The target surface covered by this nanobody (VHH) combined a helical stretch, rich in aromatic, aliphatic and acidic side chains, with neighboring strands and loops that carried polar and basic groups. It belonged to a C-type lectin domain-containing protein from Eutheria, the placental mammals, and the sequence shown may be only one domain of that protein. No laboratory affinity measurement supports any outcome given here; like the structures, the outcomes were computed.

Target sequence: CPSEWLKYQEKCYWFSNELKSWSDSYGYCLERNSHLVIIQDQFEMAFIQKNLKQSNYVWIGLNFTSQKRTWNWVDGSPFASKIFFIKGPATENSCAAIKGNKIYSETCSSVFKWICQFLSK
Starting nanobody sequence: EVQLAESGGGLVEPGGSLRLSCAASGRTFSRYAMGWGRQAPGKQRELVATINFAGTTYYVDSVKGRFTISRDNAKNTVYLQMNSLKPEDTAVYYCNAKPMRSSPRAKPSWGQGTQVTVSS

Predicted starting complex, target first:
């Protein structure tokens, strides 16, 4: 992984110190050849939580898409509710943030810290 | 492996509109983030807009509110509707495809480009 990125199980993670809207966070990661973090299981969530210093909301790579009318990870895969539950409404202006071990629906224009991710190899 | 062919470029007056199309060939179009970049003479290629499989879009600030990206997965085609064109939008526009969750060393596939000229 690049020098300012953390490695976990063949993935690289970058934790922001700034606040941005979900859309601006998404674009920031894209411009760095990465994407907003995709969380596949509880072990990955635990790693992320261990590395966060604060309990404030943090943007992740999950949003509600009006075209599909479902929550989708930014790689296009559907959200698996068996592992995680999203608290809050599902509307066309809803984006996902984490706080603690839970995922919340928040208005996409809210400003939070974010996490970028990519595959290390 | 993904081949991209742009069309729809041309000469237009300021304030005018153009619609660019990008036809993709190859398998797994639905697994790619699609987008448009542009390169003006003497400048580096810059991101313009992206759209993922699920329809999530991103636009650079200079085109927000004027450009709209869309995709038709059934036709393997990405569109860029460009409205309220300005001379600053003059560039070669390139379609791109990038596999989702790529590494920093992964490079997007790019098309050959289509010229857009905005002049009075």
């Amino acid at each position: 992984c690049p020098s300012e990125w953390l490695k976990y199980q063949e993935k690289c993670y970058w934790f922001s110190n700034e606040l941005k809207s979900w859309s601006d966070s998404y674009g920031y990661c894209l411009e760095r050849n990465s994407h907003l973090v995709i969380i596949q299981d509880q072990f990955e969530m635990a790693f992320i939580q261990k590395n966060l210093k604060q309990s404030n909301y943090v943007w992740i790579g999950l949003n509600f898409t009006s075209q599909k009318r479902t929550w989708n990870w930014v790689d296009g895969s559907p959200f698996a509710s068996k592992i995680f539950f999203i608290k809050g409404p599902a509307t066309e202006n809803s984006c996902a943030a984490i706080k603690g071990n839970k995922i919340y629906s928040e208005t996409c224009s809210s400003v939070f810290k974010w996490i970028c991710q990519f595959l290390s190899k | 492996e993904v081949q991209l062919a742009e069309s729809g470029g041309g000469l237009v007056e300021p304030g005018g509109s153009l619609r660019l199309s990008c036809a993709a060939s190859g398998r797994t179009f639905s697994r790619y983030a699609m987008g448009w970049g542009r390169q003006a003479p003497g400048k580096q290629r810059e991101l313009v807009a992206t759209i993922n499989f699920a329809g999530t879009t991103y636009y650079v600030d200079s085109v927000k509110g004027r450009f709209t990206i869309s995709r038709d997965n059934a036709k393997n085609t990405v569109y860029l509707q460009m409205n309220s064109l300005k001379p600053e939008d003059t560039a070669v526009y390139y379609c791109n495809a990038k596999p989702m969750r790529s590494s920093p060393r992964a490079k997007p596939s790019w098309g050959q480009g289509t010229q857009v000229t905005v002049s009075s």

Residues were numbered sequentially along each chain, not by an antibody scheme. In the starting model, CDR2 supplied most of the contacts. Binder Tyr58 lay against target Tyr26, Gly27 and Leu30 and formed a hydrogen bond to Glu31. Binder Thr56 contacted target Trp22 and Tyr26 and hydrogen-bonded to Asn63, while Thr50 met Leu30. Phe53 and Ala54 sat near target Lys68. Outside CDR2, framework Lys64 formed a salt bridge with target Asp24, and CDR3 residues Met100 and Pro104 contacted Asp75 and Phe118. Each mutant was compared with the parent sequence, meaning the best design so far, and replaced it only if its predicted binding was better.

The T56I mutant, altered in CDR2, was a poorer predicted binder, so the parent sequence was retained. Ile56 kept the contacts with target Trp22 and Tyr26 and added Val74, but the hydrogen bond to Asn63 became simple packing. The loss of a polar group probably outweighed the added hydrophobic contact.

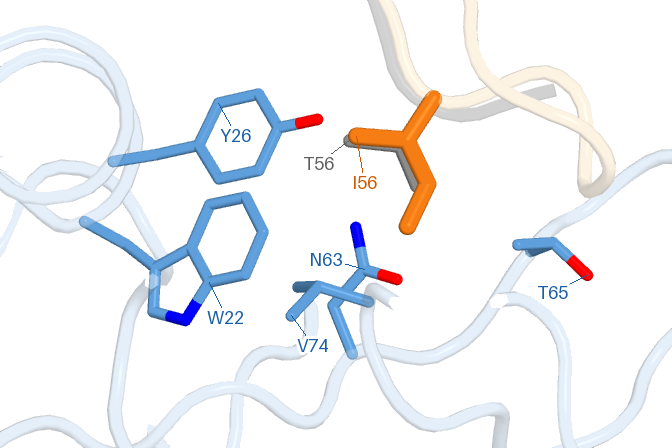
T56I, with the old binder side chain in gray, the new one in orange, and target residues including Trp22, Tyr26, Asn63 and Val74 in blue. These views use one predicted model apiece and draw its polar contacts as dashes; the description keeps to bonds found in a majority of the models.

With T56Y, predicted binding was essentially unchanged, and the mutation was not carried forward. Tyr56 still contacted target Trp22 and Tyr26 but lost the hydrogen bond to Asn63, and binder Tyr58 lost its own to Glu31. Aromatic contact with Trp22 and Tyr26 may have offset these losses, a compensation that Ile56 could not offer.

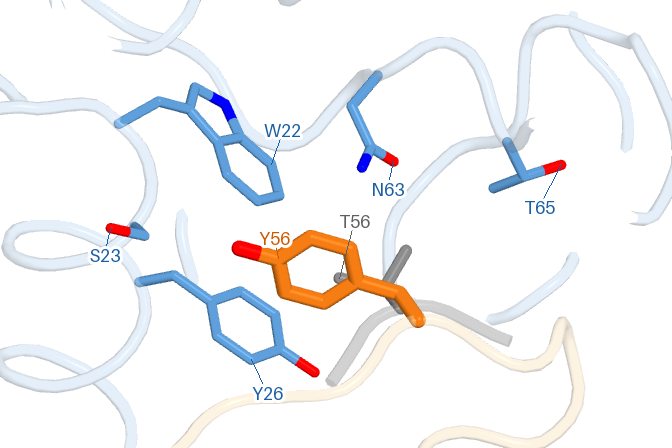
T56Y at the same CDR2 position, drawn with target residues Trp22, Tyr26 and Asn63.

The R101T mutant, changed in CDR3, came out behind in the prediction, and Arg101 stayed. The arginine had made only slight contact with target Asp75, and Thr101 could not be placed reliably in the model. Removing a positive charge near an acidic residue was a plausible cause.

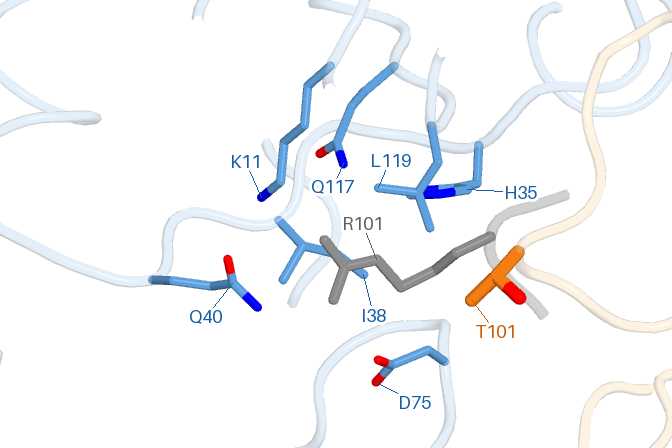
R101T in CDR3, drawn with target residues including Lys11, Ile38, Asp75 and Leu119.

For Y58D, in CDR2, predicted affinity was much lower, and the parent sequence stood. Tyr58 had contacted target Tyr26, Gly27 and Leu30 and hydrogen-bonded to Glu31; Asp58 had no reliably modeled position. A small, negatively charged side chain was presumably a poor substitute for an aromatic ring, especially near acidic Glu31.

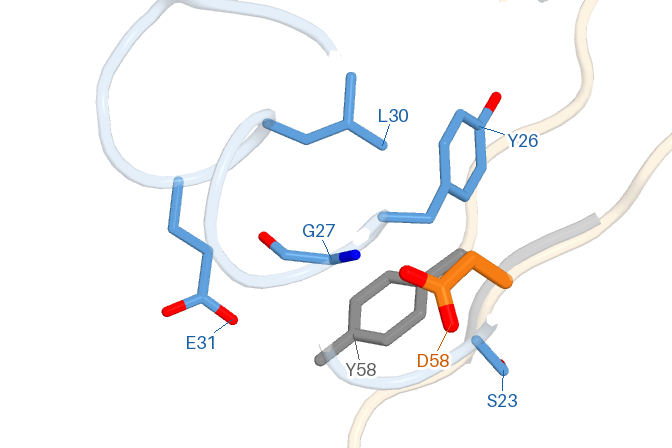
Y58D laid onto the earlier design's pose, with target residues Tyr26, Gly27, Leu30 and Glu31.

The T56E mutant was a far poorer predicted binder and was set aside. Thr56 had combined contact with target Trp22 and Tyr26 with a hydrogen bond to Asn63, whereas the model gave no dependable placement for Glu56. A negative charge probably suited this largely aromatic surroundings badly.

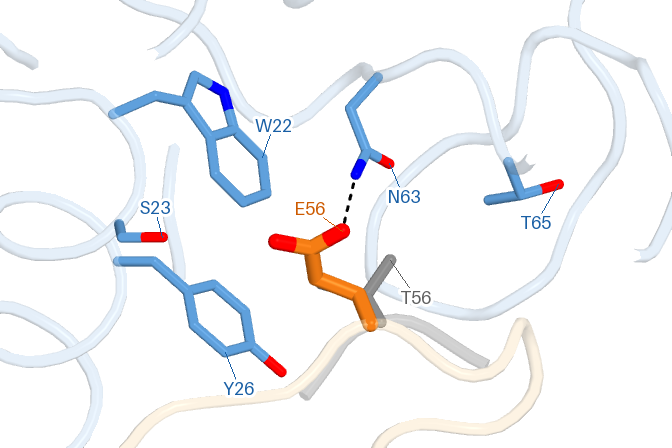
T56E in CDR2, drawn with target residues Trp22, Tyr26 and Asn63.

Predicted binding was improved by K98R in CDR3, and the mutation entered the parent sequence. Lys98 had made no steady contact with the target, while Arg98 formed a hydrogen bond to target Asn33. Since both side chains are positively charged, the gain more likely reflected arginine's larger size and greater hydrogen-bonding capacity than charge itself.

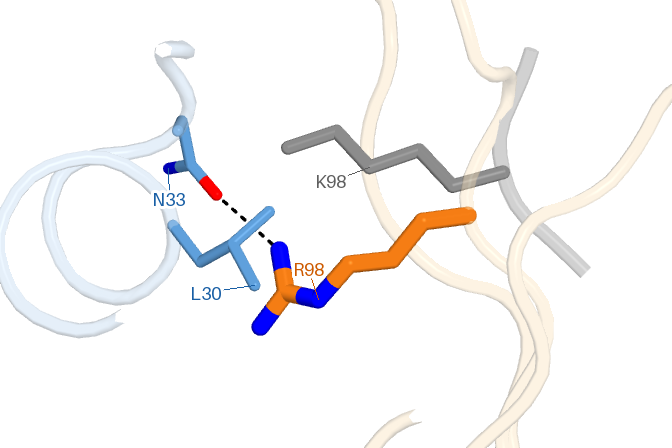
K98R in CDR3, drawn with target residues Leu30 and Asn33.

On this Arg98 background, the A54I mutant in CDR2 came out behind in the prediction, and Ala54 was kept. The alanine had contacted target Thr65, Lys68 and Asn72; Ile54 kept Thr65 and Asn72 but exchanged Lys68 for Gly76. The bulkier side chain may have fitted less well here.

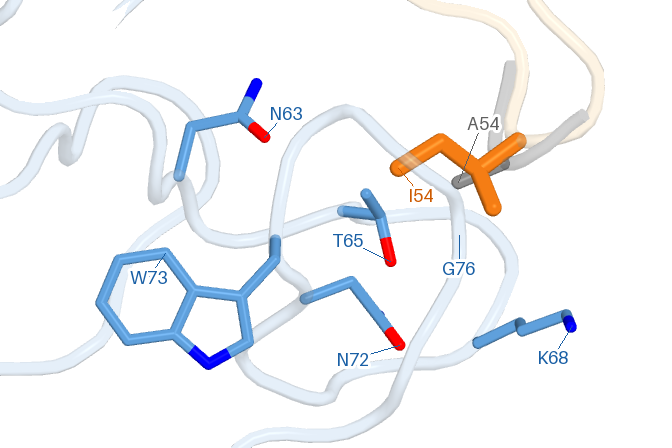
A54I on the Arg98 background, with target residues including Thr65, Lys68, Asn72 and Gly76.

The A33L mutant, altered in CDR1, was a better predicted binder, and Leu33 joined Arg98 in the parent sequence. Ala33 had made no steady contact with the target, whereas Leu33 packed against target Leu30. The likely benefit was extra hydrophobic contact from a longer side chain.

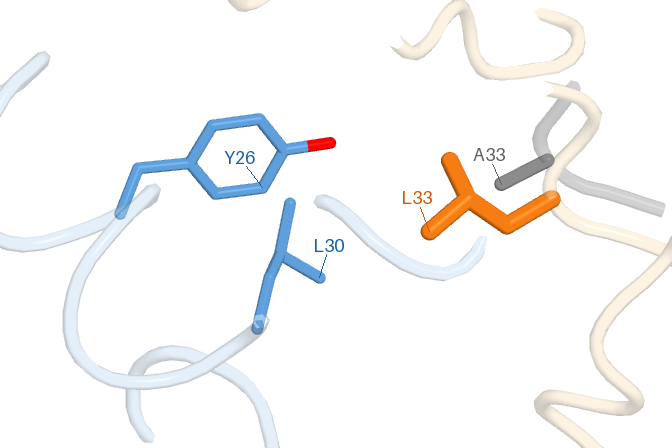
A33L in CDR1, drawn with target residues Tyr26 and Leu30.

A54I was then tested again, now alongside Leu33 and Arg98, and predicted affinity was again lower; Ala54 remained. This time Ile54 held on to target Lys68 and Asn72 and gained Gly76, but lost Thr65, and neighboring Thr56 lost its hydrogen bond to Asn63. The added bulk may have disturbed that neighbor.

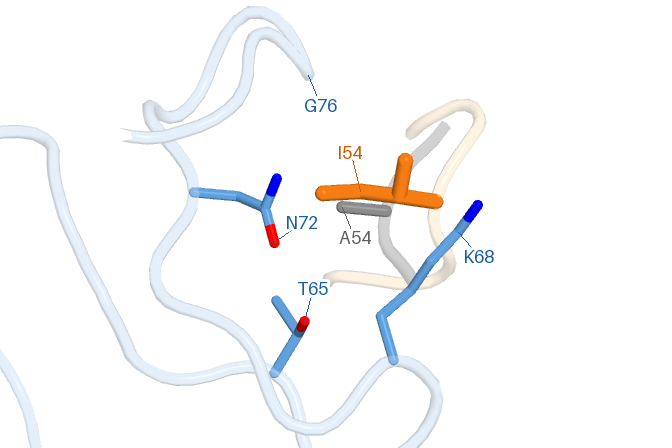
A54I on the Leu33 and Arg98 background, with target residues Thr65, Lys68, Asn72 and Gly76.

Y58T made predicted binding much worse, and the parent sequence was unchanged. The whole pose shifted: Thr58 contacted target Trp22 and Tyr26 instead of Tyr26, Gly27 and Leu30, while Thr56 lost its packing on Trp22 and Tyr26. New contacts from binder Leu47 and Thr50 did not make up for this. Threonine probably lacked the size and aromatic surface to hold the original arrangement.

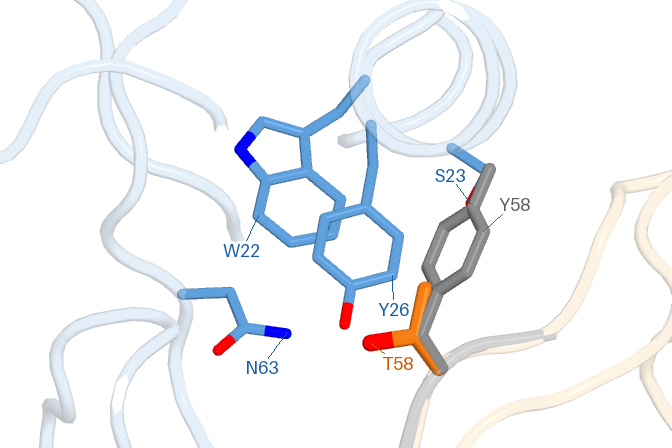
Y58T, with the old binder laid onto the new pose, beside target residues Trp22, Tyr26 and Asn63.

The R101E mutant was a poorer predicted binder, so Arg101 stayed in CDR3. The arginine had lain against target Asp75; Glu101 contacted Leu119 instead, and Arg98 gained packing on Asn33. Reversing the charge beside Asp75 would be expected to cause repulsion, in keeping with the earlier loss on removing the charge with threonine.

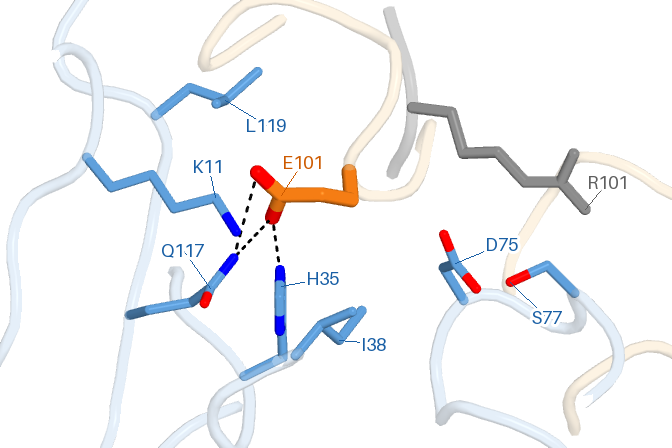
R101E in CDR3, drawn with target residues including Lys11, Ile38, Asp75 and Leu119.

F53T, in CDR2, came out ahead in the prediction and was carried forward with Leu33 and Arg98. The direct contacts weakened: Phe53 had packed on target Lys68, whereas Thr53 only grazed Lys68 and Gly76. Elsewhere, binder Leu47 gained contact with Leu30, Arg101 with Ile38, and Ser103 with Leu119. A smaller side chain may have let the rest of the interface settle more closely, though the contacts did not prove it.

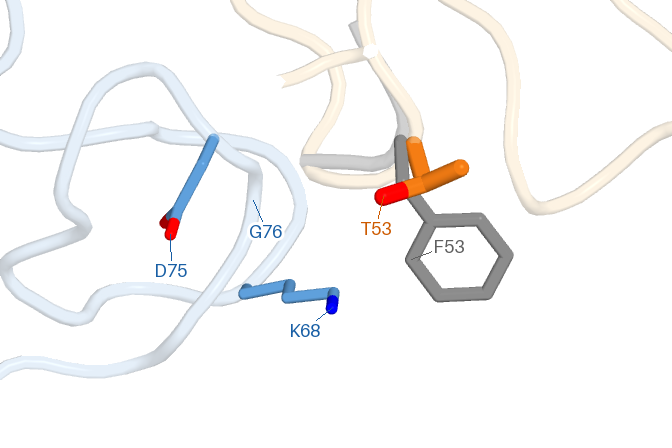
F53T in CDR2, drawn with target residues Lys68, Asp75 and Gly76.

With A54D, predicted affinity was much lower, and Ala54 was retained. The alanine's contacts with target Lys68 and Asn72 disappeared, and Asp54 made no steady ones of its own. Opposite charge might have been expected to favor Lys68, so the contacts showed what was lost without explaining why.

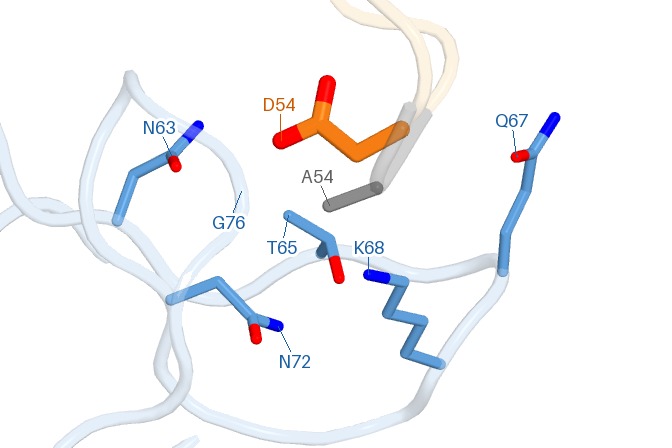
A54D in CDR2, with target residues including Thr65, Lys68, Asn72 and Gly76.

The T50Y mutant, also in CDR2, was a far poorer predicted binder and was not adopted. Tyr50 still packed on target Leu30, as Thr50 had, and Leu47 gained contact with Glu31, but Ala54 lost Lys68. Crowding by the much larger side chain was a possible cause.

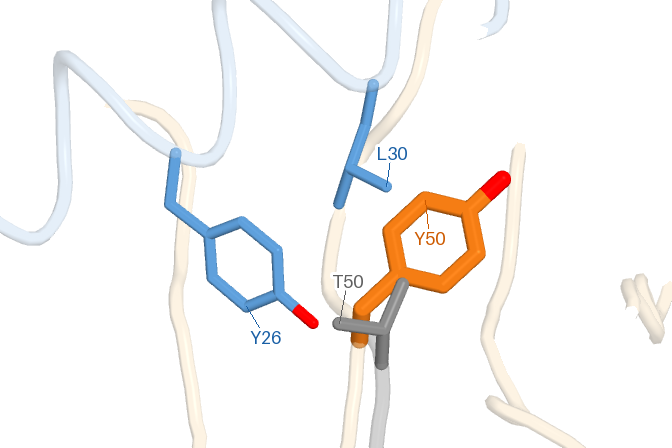
T50Y in CDR2, drawn with target residues Tyr26 and Leu30.

Y58L sharply reduced predicted binding, leaving Tyr58 in place. Leu58 contacted target Trp22 and Tyr26 but gave up Gly27 and Leu30, and Thr56 lost both its packing on Trp22 and its hydrogen bond to Asn63. Leucine is hydrophobic but not aromatic, which suggested that greasiness alone could not replace the tyrosine.

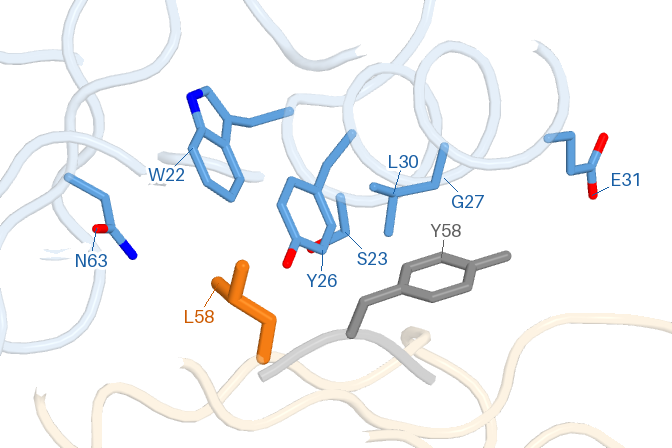
Y58L in CDR2, drawn with target residues including Trp22, Tyr26, Leu30 and Asn63.

The R98M mutant came out behind in the prediction, and Arg98 was kept. In this parent sequence, the arginine side chain hydrogen-bonded to the backbone of target Leu30; Met98 made no steady contact with the target. An uncharged, nonpolar side chain could not readily replace that polar interaction.

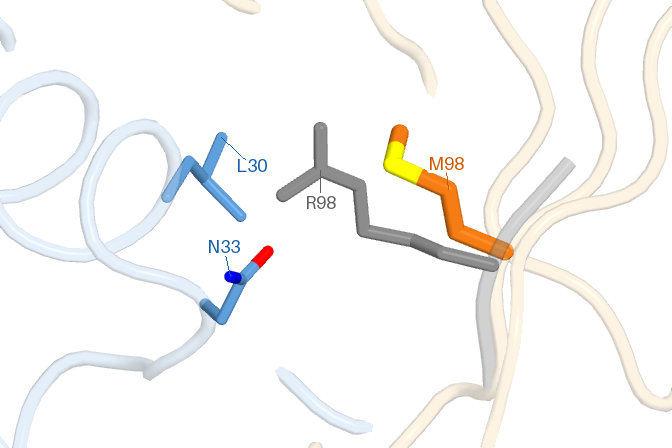
R98M in CDR3, drawn with target residues Leu30 and Asn33.

The best design overall therefore combined A33L, F53T and K98R. It was a far better predicted binder than the starting nanobody, although its modeled interface carried only moderate confidence.

Final nanobody sequence: EVQLAESGGGLVEPGGSLRLSCAASGRTFSRYLMGWGRQAPGKQRELVATINTAGTTYYVDSVKGRFTISRDNAKNTVYLQMNSLKPEDTAVYYCNARPMRSSPRAKPSWGQGTQVTVSS

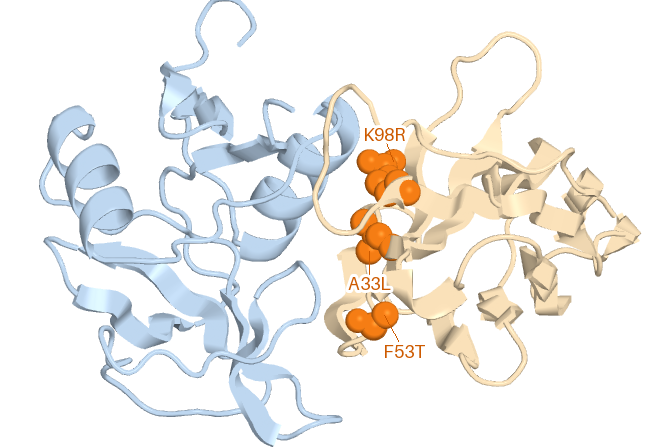
The whole final complex, with the target in pale blue, the binder in pale orange, and the side chains changed from the start as orange spheres.

Taken together, the predictions favored a binder that anchored CDR2 on the target's helical surface and used CDR3 for polar and charged contacts. Position 58 called for tyrosine against target Tyr26, Gly27 and Leu30: aspartate, threonine and leucine all fared much worse. Position 56 favored threonine, with tyrosine about equal; isoleucine was worse and glutamate much worse. Small residues were preferred at positions 50 and 54, where tyrosine and either isoleucine or aspartate, respectively, were unfavorable. At position 53, threonine was preferred to phenylalanine, despite its weaker direct contacts.

In CDR3, arginine was favored at position 98, where it could hydrogen-bond to the target near Asn33 and Leu30, and at position 101, near acidic Asp75. Neither threonine nor glutamate served at 101. Leucine at position 33 was favored over alanine, but its contact with target Leu30 was no longer steady in the final model, so that explanation remained tentative. The salt bridge from binder Lys64 to target Asp24 persisted in the final model but was never tested by mutation. Above all, the predictions advised against losing the aromatic ring at 58, placing acidic side chains at 54, 56, 58 or 101, and adding bulk at 50 or 54.